Interviewer: How does a binder grip a site that combines a strand's polar backbone, greasy helical side chains and scattered charges? Our target is a plasmid stabilization protein from Bacteroidota.

Target sequence: MSFQIRFEQGSLLDFQEGMKYYDSISNELAERFHADFWDTIDKIKSNPLHYQKRYRNIRIVFTENFPFGVHYFIENEMIYVLRVLHTKRFFKT

Starting 63-residue minibinder: MKKWKVLSEEIKEIEENGEIKRVLIVTVQSPSGNEYEFYFDLDEDEDALSFYEELLKRMAIVR

Computed backbone of the complex, before any changes:
């Protein structure tokens, strides 16, 4: 494997919150979010340098079917996933 | 068909700014065979282990 992915605790908390939210609506919706998220992770793993930097070395890739951005950076052939943030909900206050 | 599973769990001590920190590093395998690392800070969050256990349940990860 050329790049390993590490999920920092903040990103795992973010992902769990997303799962809990959609699971409260329906099990099917939570399953679709789960699949969409990990498909997005697979895209990042296959071509991590393809995506545009937003701040210094931090890159953001959006899930295809759900409104979430995966925030990560690359260092020493490692991919560090820092946050998984809803594009509008988590910042609208 | 295939499930997520835990490949390894390791508690390590790392040094940051002259302090020893305990971290939990978990390697999981996705249904498609990809491997990912989950990183938990055991010293900063006393609930990290319970959070890890809840995450395993929610993702239906087999230990």
């Amino acid at each position: 494997m050329s790049f390993q992915i590490r999920f920092e605790q903040g990103s795992l908390l973010d992902f769990q919150e997303g799962m809990k939210y959609y699971d409260s609506i329906s099990n099917e919706l939570a399953e679709r979010f789960h699949a969409d998220f990990w498909d997005t992770i697979d895209k990042i793993k296959s071509n991590p340098l393809h995506y545009q930097k937003r701040y210094r070395n931090i890159r953001i890739v959006f899930t295809e079917n759900f409104p979430f951005g995966v925030h990560y950076f690359i260092e020493n052939e490692m991919i560090y996933v820092l946050r998984v943030l809803h594009t509008k909900r988590f910042f609208k206050t | 068909m295939k499930k997520w599973k835990v490949l390894s769990e390791e508690i390590k001590e790392i040094e940051e700014n002259g302090e020893i920190k305990r971290v939990l590093i978990v390697t999981v395998q996705s249904p498609s065979g990809n491997e990912y690392e989950f990183y938990f800070d055991l010293d900063e969050d006393e609930d990290a282990l319970s959070f890890y256990e809840e995450l395993l349940k929610r993702m239906a990860i087999v230990r």

Designer: Every structure and binding effect here is a model's prediction, with no experiment behind it. The binder's third strand pairs with target I5, F7 and Q9, while its helix lies along target L12, F15 and Q16. This design is the baseline until a variant scores above it.

Interviewer: Take E37->F with M59->W. Strand residue E37 forms a salt bridge with target R6; helix residue M59 touches target F15 and W38.

Designer: The variant scores level with the baseline, so neither mutation stays. F37 keeps the backbone pairing but trades target R6 for Q4, and W59 adds a hydrogen bond to target Q16. Gains may offset losses.

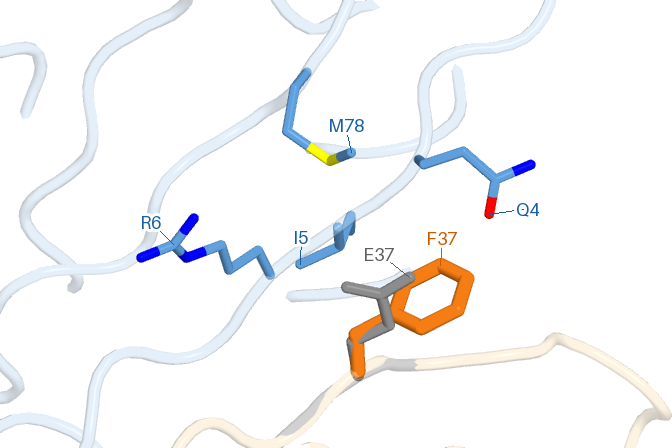
E37->F near target Q4 and R6, with the old side chain gray, the new orange and target residues blue. Throughout, dashed lines are the polar contacts of just the one model drawn; the discussion ignores those that don't recur across predictions.

Interviewer: And E37->I with Y39->F? Both original strand residues lean on target R6.

Designer: Again about even. Both replacements still touch R6, and I37 reaches target M78. Nonpolar contact may compensate for the lost salt bridge.

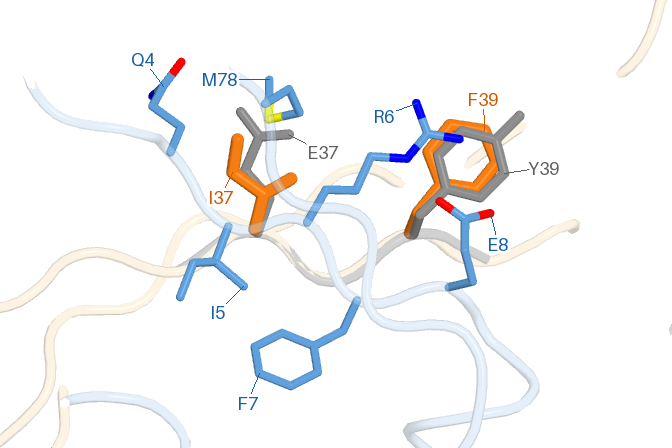
E37->I and Y39->F near target R6, E8 and M78.

Interviewer: What about E37->D with F38->L? Binder F38 nestles among target F7, L12 and W38.

Designer: That scores below the baseline. D37 lacks the salt bridge and L38 misses target W38, so both may be too short.

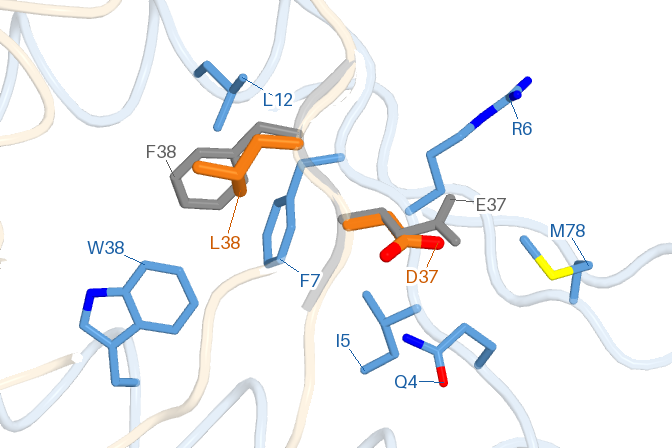
E37->D and F38->L near target R6, F7, L12 and W38.

Interviewer: I25->K with Y39->E? I25, on the second strand, grazes target R6, where Y39 rests.

Designer: It falls below. E39 forms a salt bridge with R6 but sits near target E8, while K25 brings positive charge toward R6. Repulsion plausibly outweighs the new attraction.

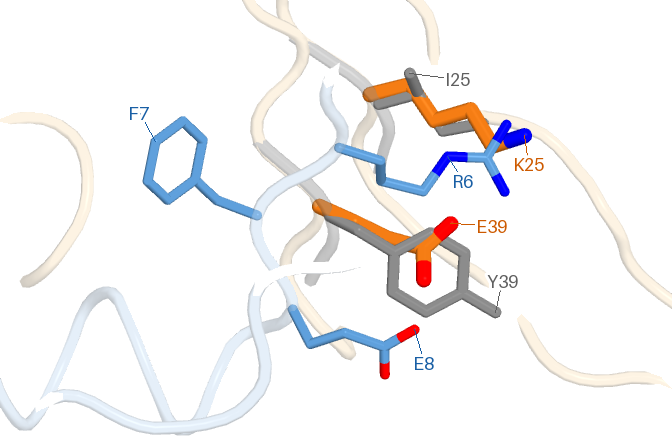
Y39->E and I25->K near target R6 and E8.

Interviewer: W4->V with F40->N? Loop residue W4 touches target W38, and strand residue F40 covers target Q9 and L12.

Designer: This pair also scores below. V4 still meets W38, but N40 only brushes Q9 and L12. Losing nonpolar cover there is a likely cost.

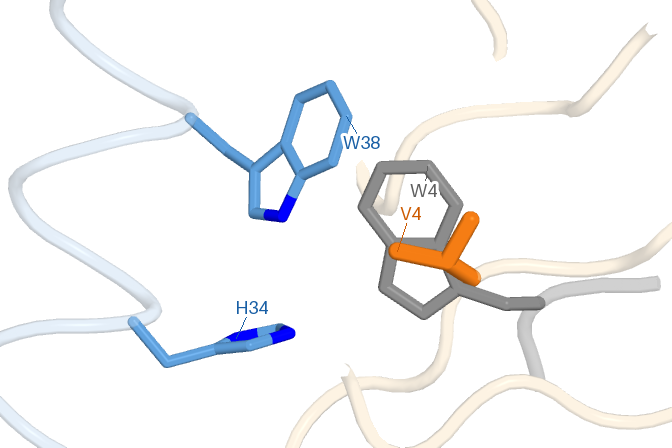
W4->V near target H34 and W38.

Interviewer: Suppose E37->I returns with M59->L, changing the partners of target R6, F15 and W38.

Designer: The result is below the baseline. I37 behaves as before, while L59 keeps target W38 and loses F15. Since I37 was tolerated earlier, suspicion falls on leucine's shorter reach.

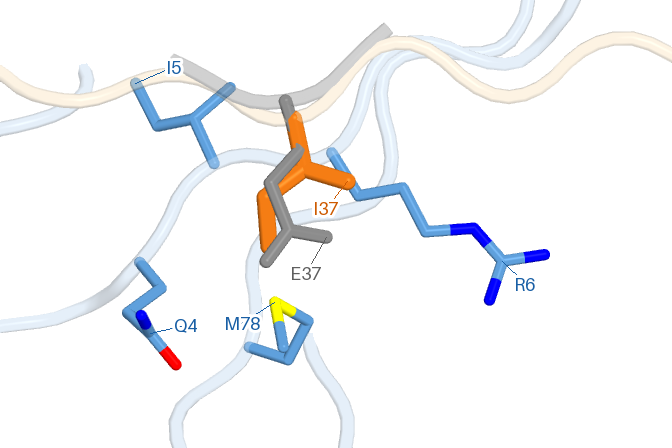
E37->I near target R6 and M78.

Interviewer: In the helix, A48->L with L55->H? A48 hardly reaches target Q9; L55 sits against target L12 and F15.

Designer: It scores below. L48 gains contacts from target Q9 to Q16, and H55 hydrogen-bonds to target H34. However, binder H55 and F51 lose target L12, and Y39 loses its backbone bond to target Q9, suggesting a disturbed fit.

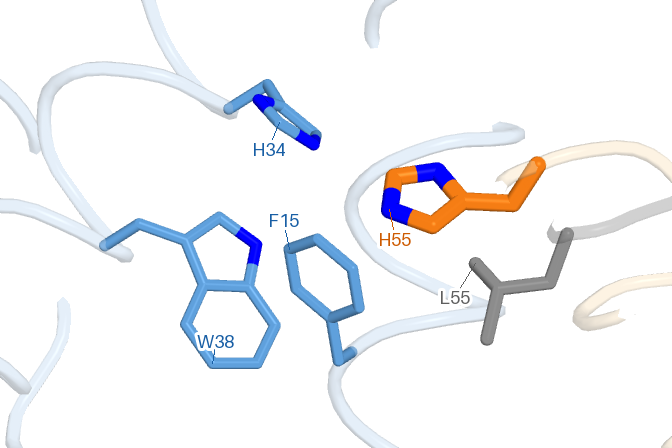
L55->H near target F15, H34 and W38, with the old binder laid onto the new pose.

Interviewer: E35->I with R58->I? Strand residue E35 skims target Q4. Helix residue R58 touches target M19 and K20 and pairs with D23.

Designer: There is no real change. I35 stays peripheral, and I58 meets target Q16, M19 and K20. The salt bridge seems replaceable, perhaps by that packing.

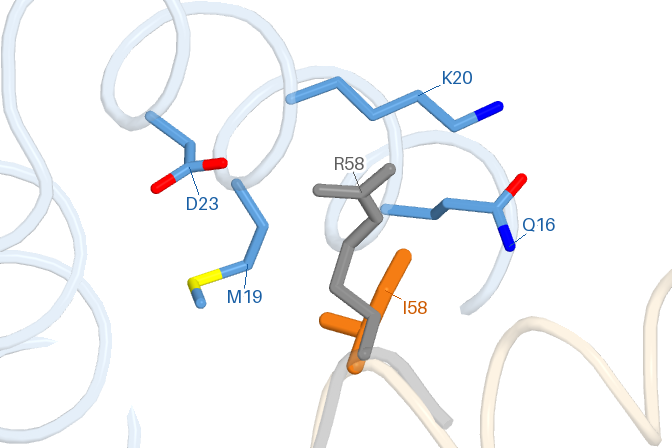
R58->I near target Q16, M19, K20 and D23.

Interviewer: K2->P with E46->P? Neither loop residue has a lasting target contact.

Designer: This scores above the baseline and replaces it, so both prolines carry forward. Neither engages the target, so contacts don't explain the gain. Proline restricts backbone motion and might steady the loops.

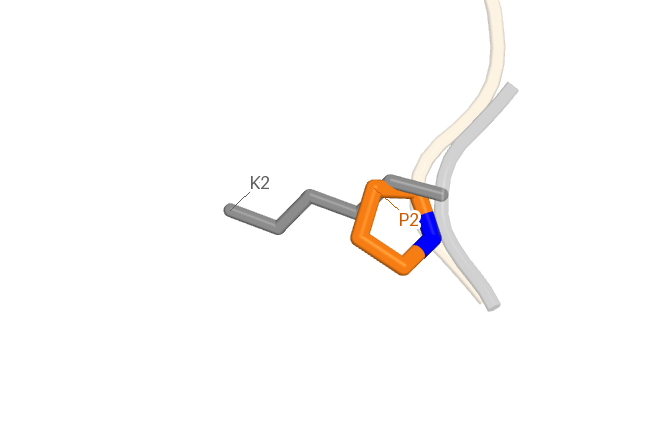
K2->P, with no target residue close enough to draw.

Interviewer: W4->S with Y39->N? W4 now touches target H34 and W38, and Y39 still meets target R6.

Designer: That lands far below the new baseline. S4 lets go of the target, while N39 keeps the backbone pairing and R6 contact. Losing aromatic surface at either position could be responsible.

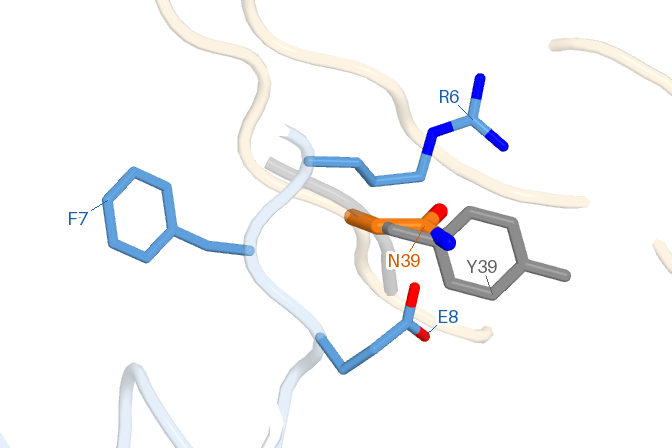
Y39->N near target R6, F7 and E8.

Interviewer: I25->V with F38->R? I25 lies at the fringe of target R6, and F38 against target F7, L12 and W38.

Designer: Far below, and the binder cannot be placed reliably, so its new contacts are unknown. Putting a charge into that greasy patch is the likelier problem.

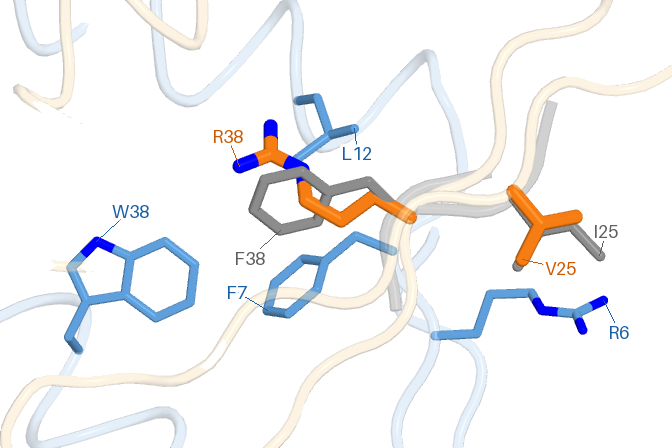
F38->R and I25->V laid onto the earlier pose, near target R6, F7, L12 and W38.

Interviewer: K57->D in the helix, with A60->G just beyond it? Neither original holds on to the target.

Designer: The variant scores below. Both positions stay out of contact, and binder E54 even gains a salt bridge to target K20, so the interface offers no explanation. Aspartate and glycine may weaken the helix end.

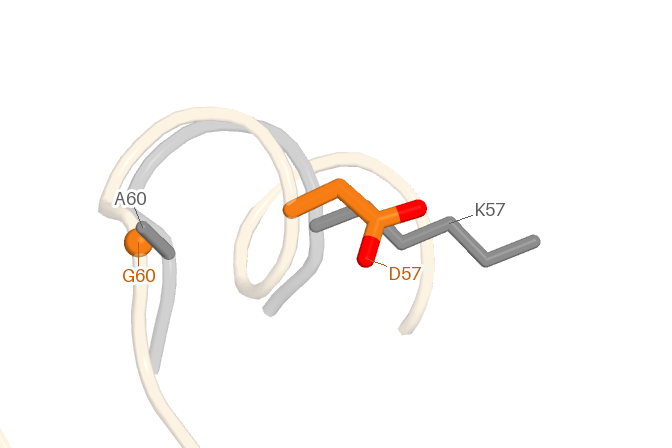
K57->D and A60->G, with no target residue close enough to draw.

Interviewer: E37->S with D45->E? E37 pairs with target R6, and loop residue D45 hydrogen-bonds to target Q9.

Designer: It comes in below. S37 loses R6, and E45 touches Q9 without the hydrogen bond. Either loss could matter.

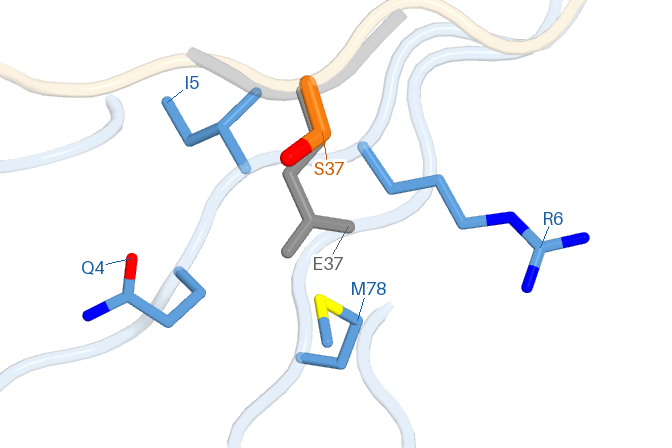
E37->S near target I5 and R6.

Interviewer: Y39->D with A48->Y? Y39 lies against target R6, and A48 just grazes target Q9.

Designer: This scores far below. D39 forms a salt bridge with R6, Y48 finds no steady partner, and binder F40 loses Q9. An acid may be poorly suited so near target E8, though the bulky tyrosine could also contribute.

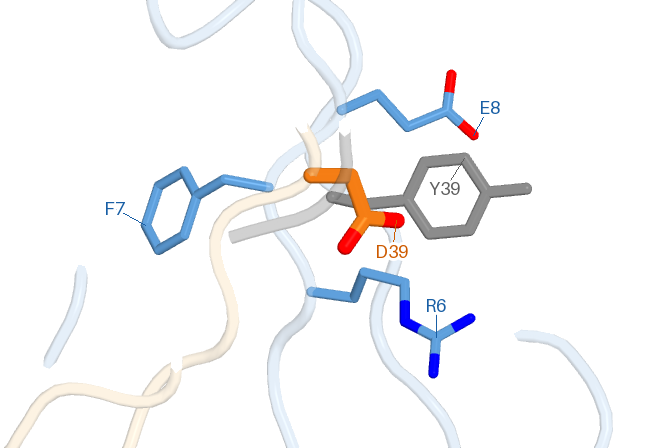
Y39->D near target R6, F7 and E8.

Interviewer: E37->R with D45->H, again changing the partners of target R6 and Q9?

Designer: Below the baseline. R37 keeps only the backbone pairing, and H45 touches target Q9 and L13 without a hydrogen bond. That packing apparently cannot repay the lost polar contacts.

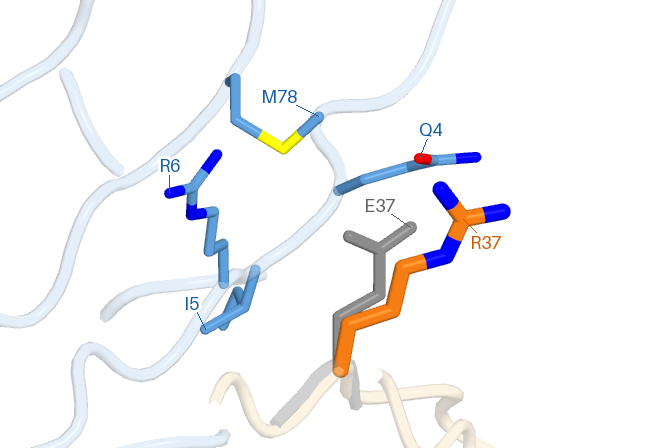
E37->R near target I5 and R6.

Interviewer: E35->Q with F40->P? E35 now skims target I5 and K45, while F40 covers target Q9 and L12.

Designer: It drops far below, with no trustworthy placement on the target. Proline lacks a backbone NH and fits strands poorly, so it probably distorts the pairing strand as well as removing the ring.

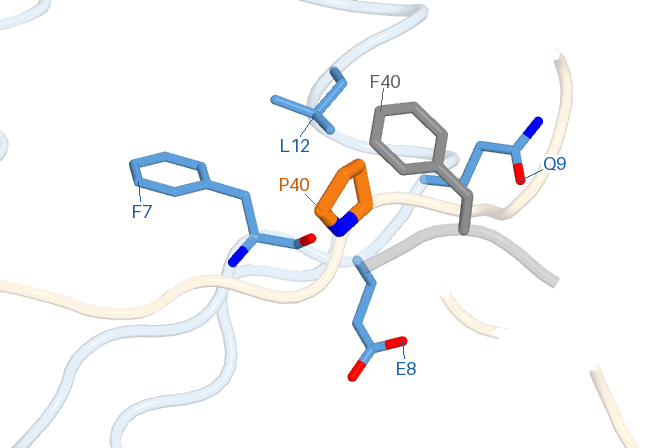
F40->P laid onto the earlier pose, near target Q9 and L12.

Interviewer: Y36->M with Y39->R? Strand residue Y36 touches target I5, F7, W38 and I41 and hydrogen-bonds to D42; Y39 rests on target R6.

Designer: This scores above the baseline, and both mutations stay. M36 retains only target F7 and W38, while binder S32 picks up a bond to target D42. R39 keeps the backbone pairing and R6 contact and adds a salt bridge to target E8. That charge match may help, but neither mutation is tested alone.

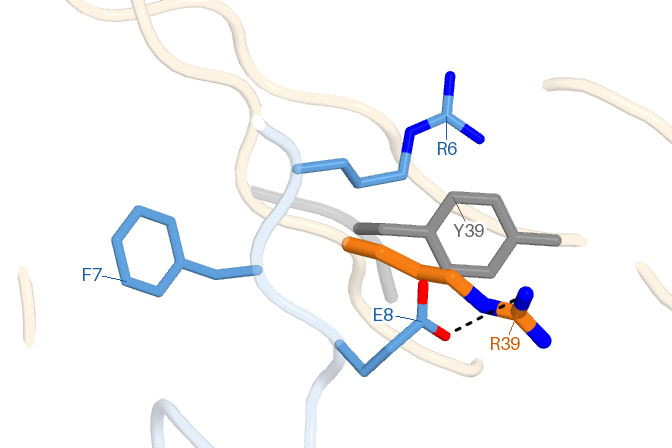
Y39->R near target R6, F7 and E8.

Interviewer: Which design is best overall?

Designer: The one carrying K2->P, Y36->M, Y39->R and E46->P. It scores far above the start, with a confidently predicted interface: MPKWKVLSEEIKEIEENGEIKRVLIVTVQSPSGNEMEFRFDLDEDPDALSFYEELLKRMAIVR

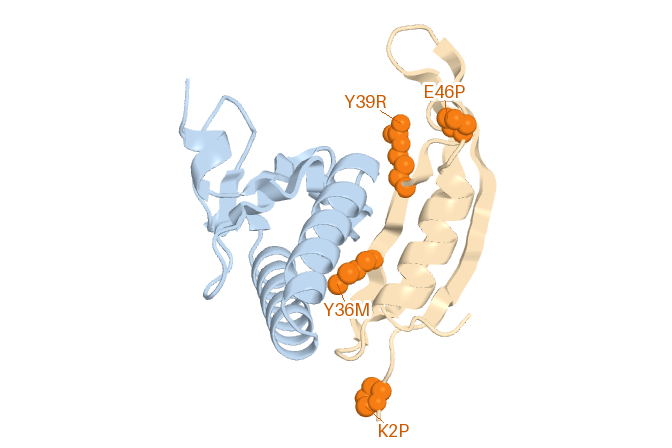
The final complex, with the target pale blue, the binder pale orange and side chains that differ from the start as orange spheres.

Interviewer: So what does this target want?

Designer: The predictions favor an intact strand, with binder positions 37 and 39 pairing to target I5, F7 and Q9. They favor large nonpolar side chains over target F7, L12, F15 and W38, supplied by binder W4, M36, F38, F40, F51, L55 and M59. Position 37 accepts glutamate or a sizable hydrophobe, 39 suits arginine or an aromatic ring, and 45 suits aspartate. Prolines at 2 and 46 are favored together.

Because the mutations come in pairs, individual preferences remain inferences. Still, the predictions argue against acids at 39, charge at 38, proline or asparagine at 40, and trimming the side chains that cover the greasy patch.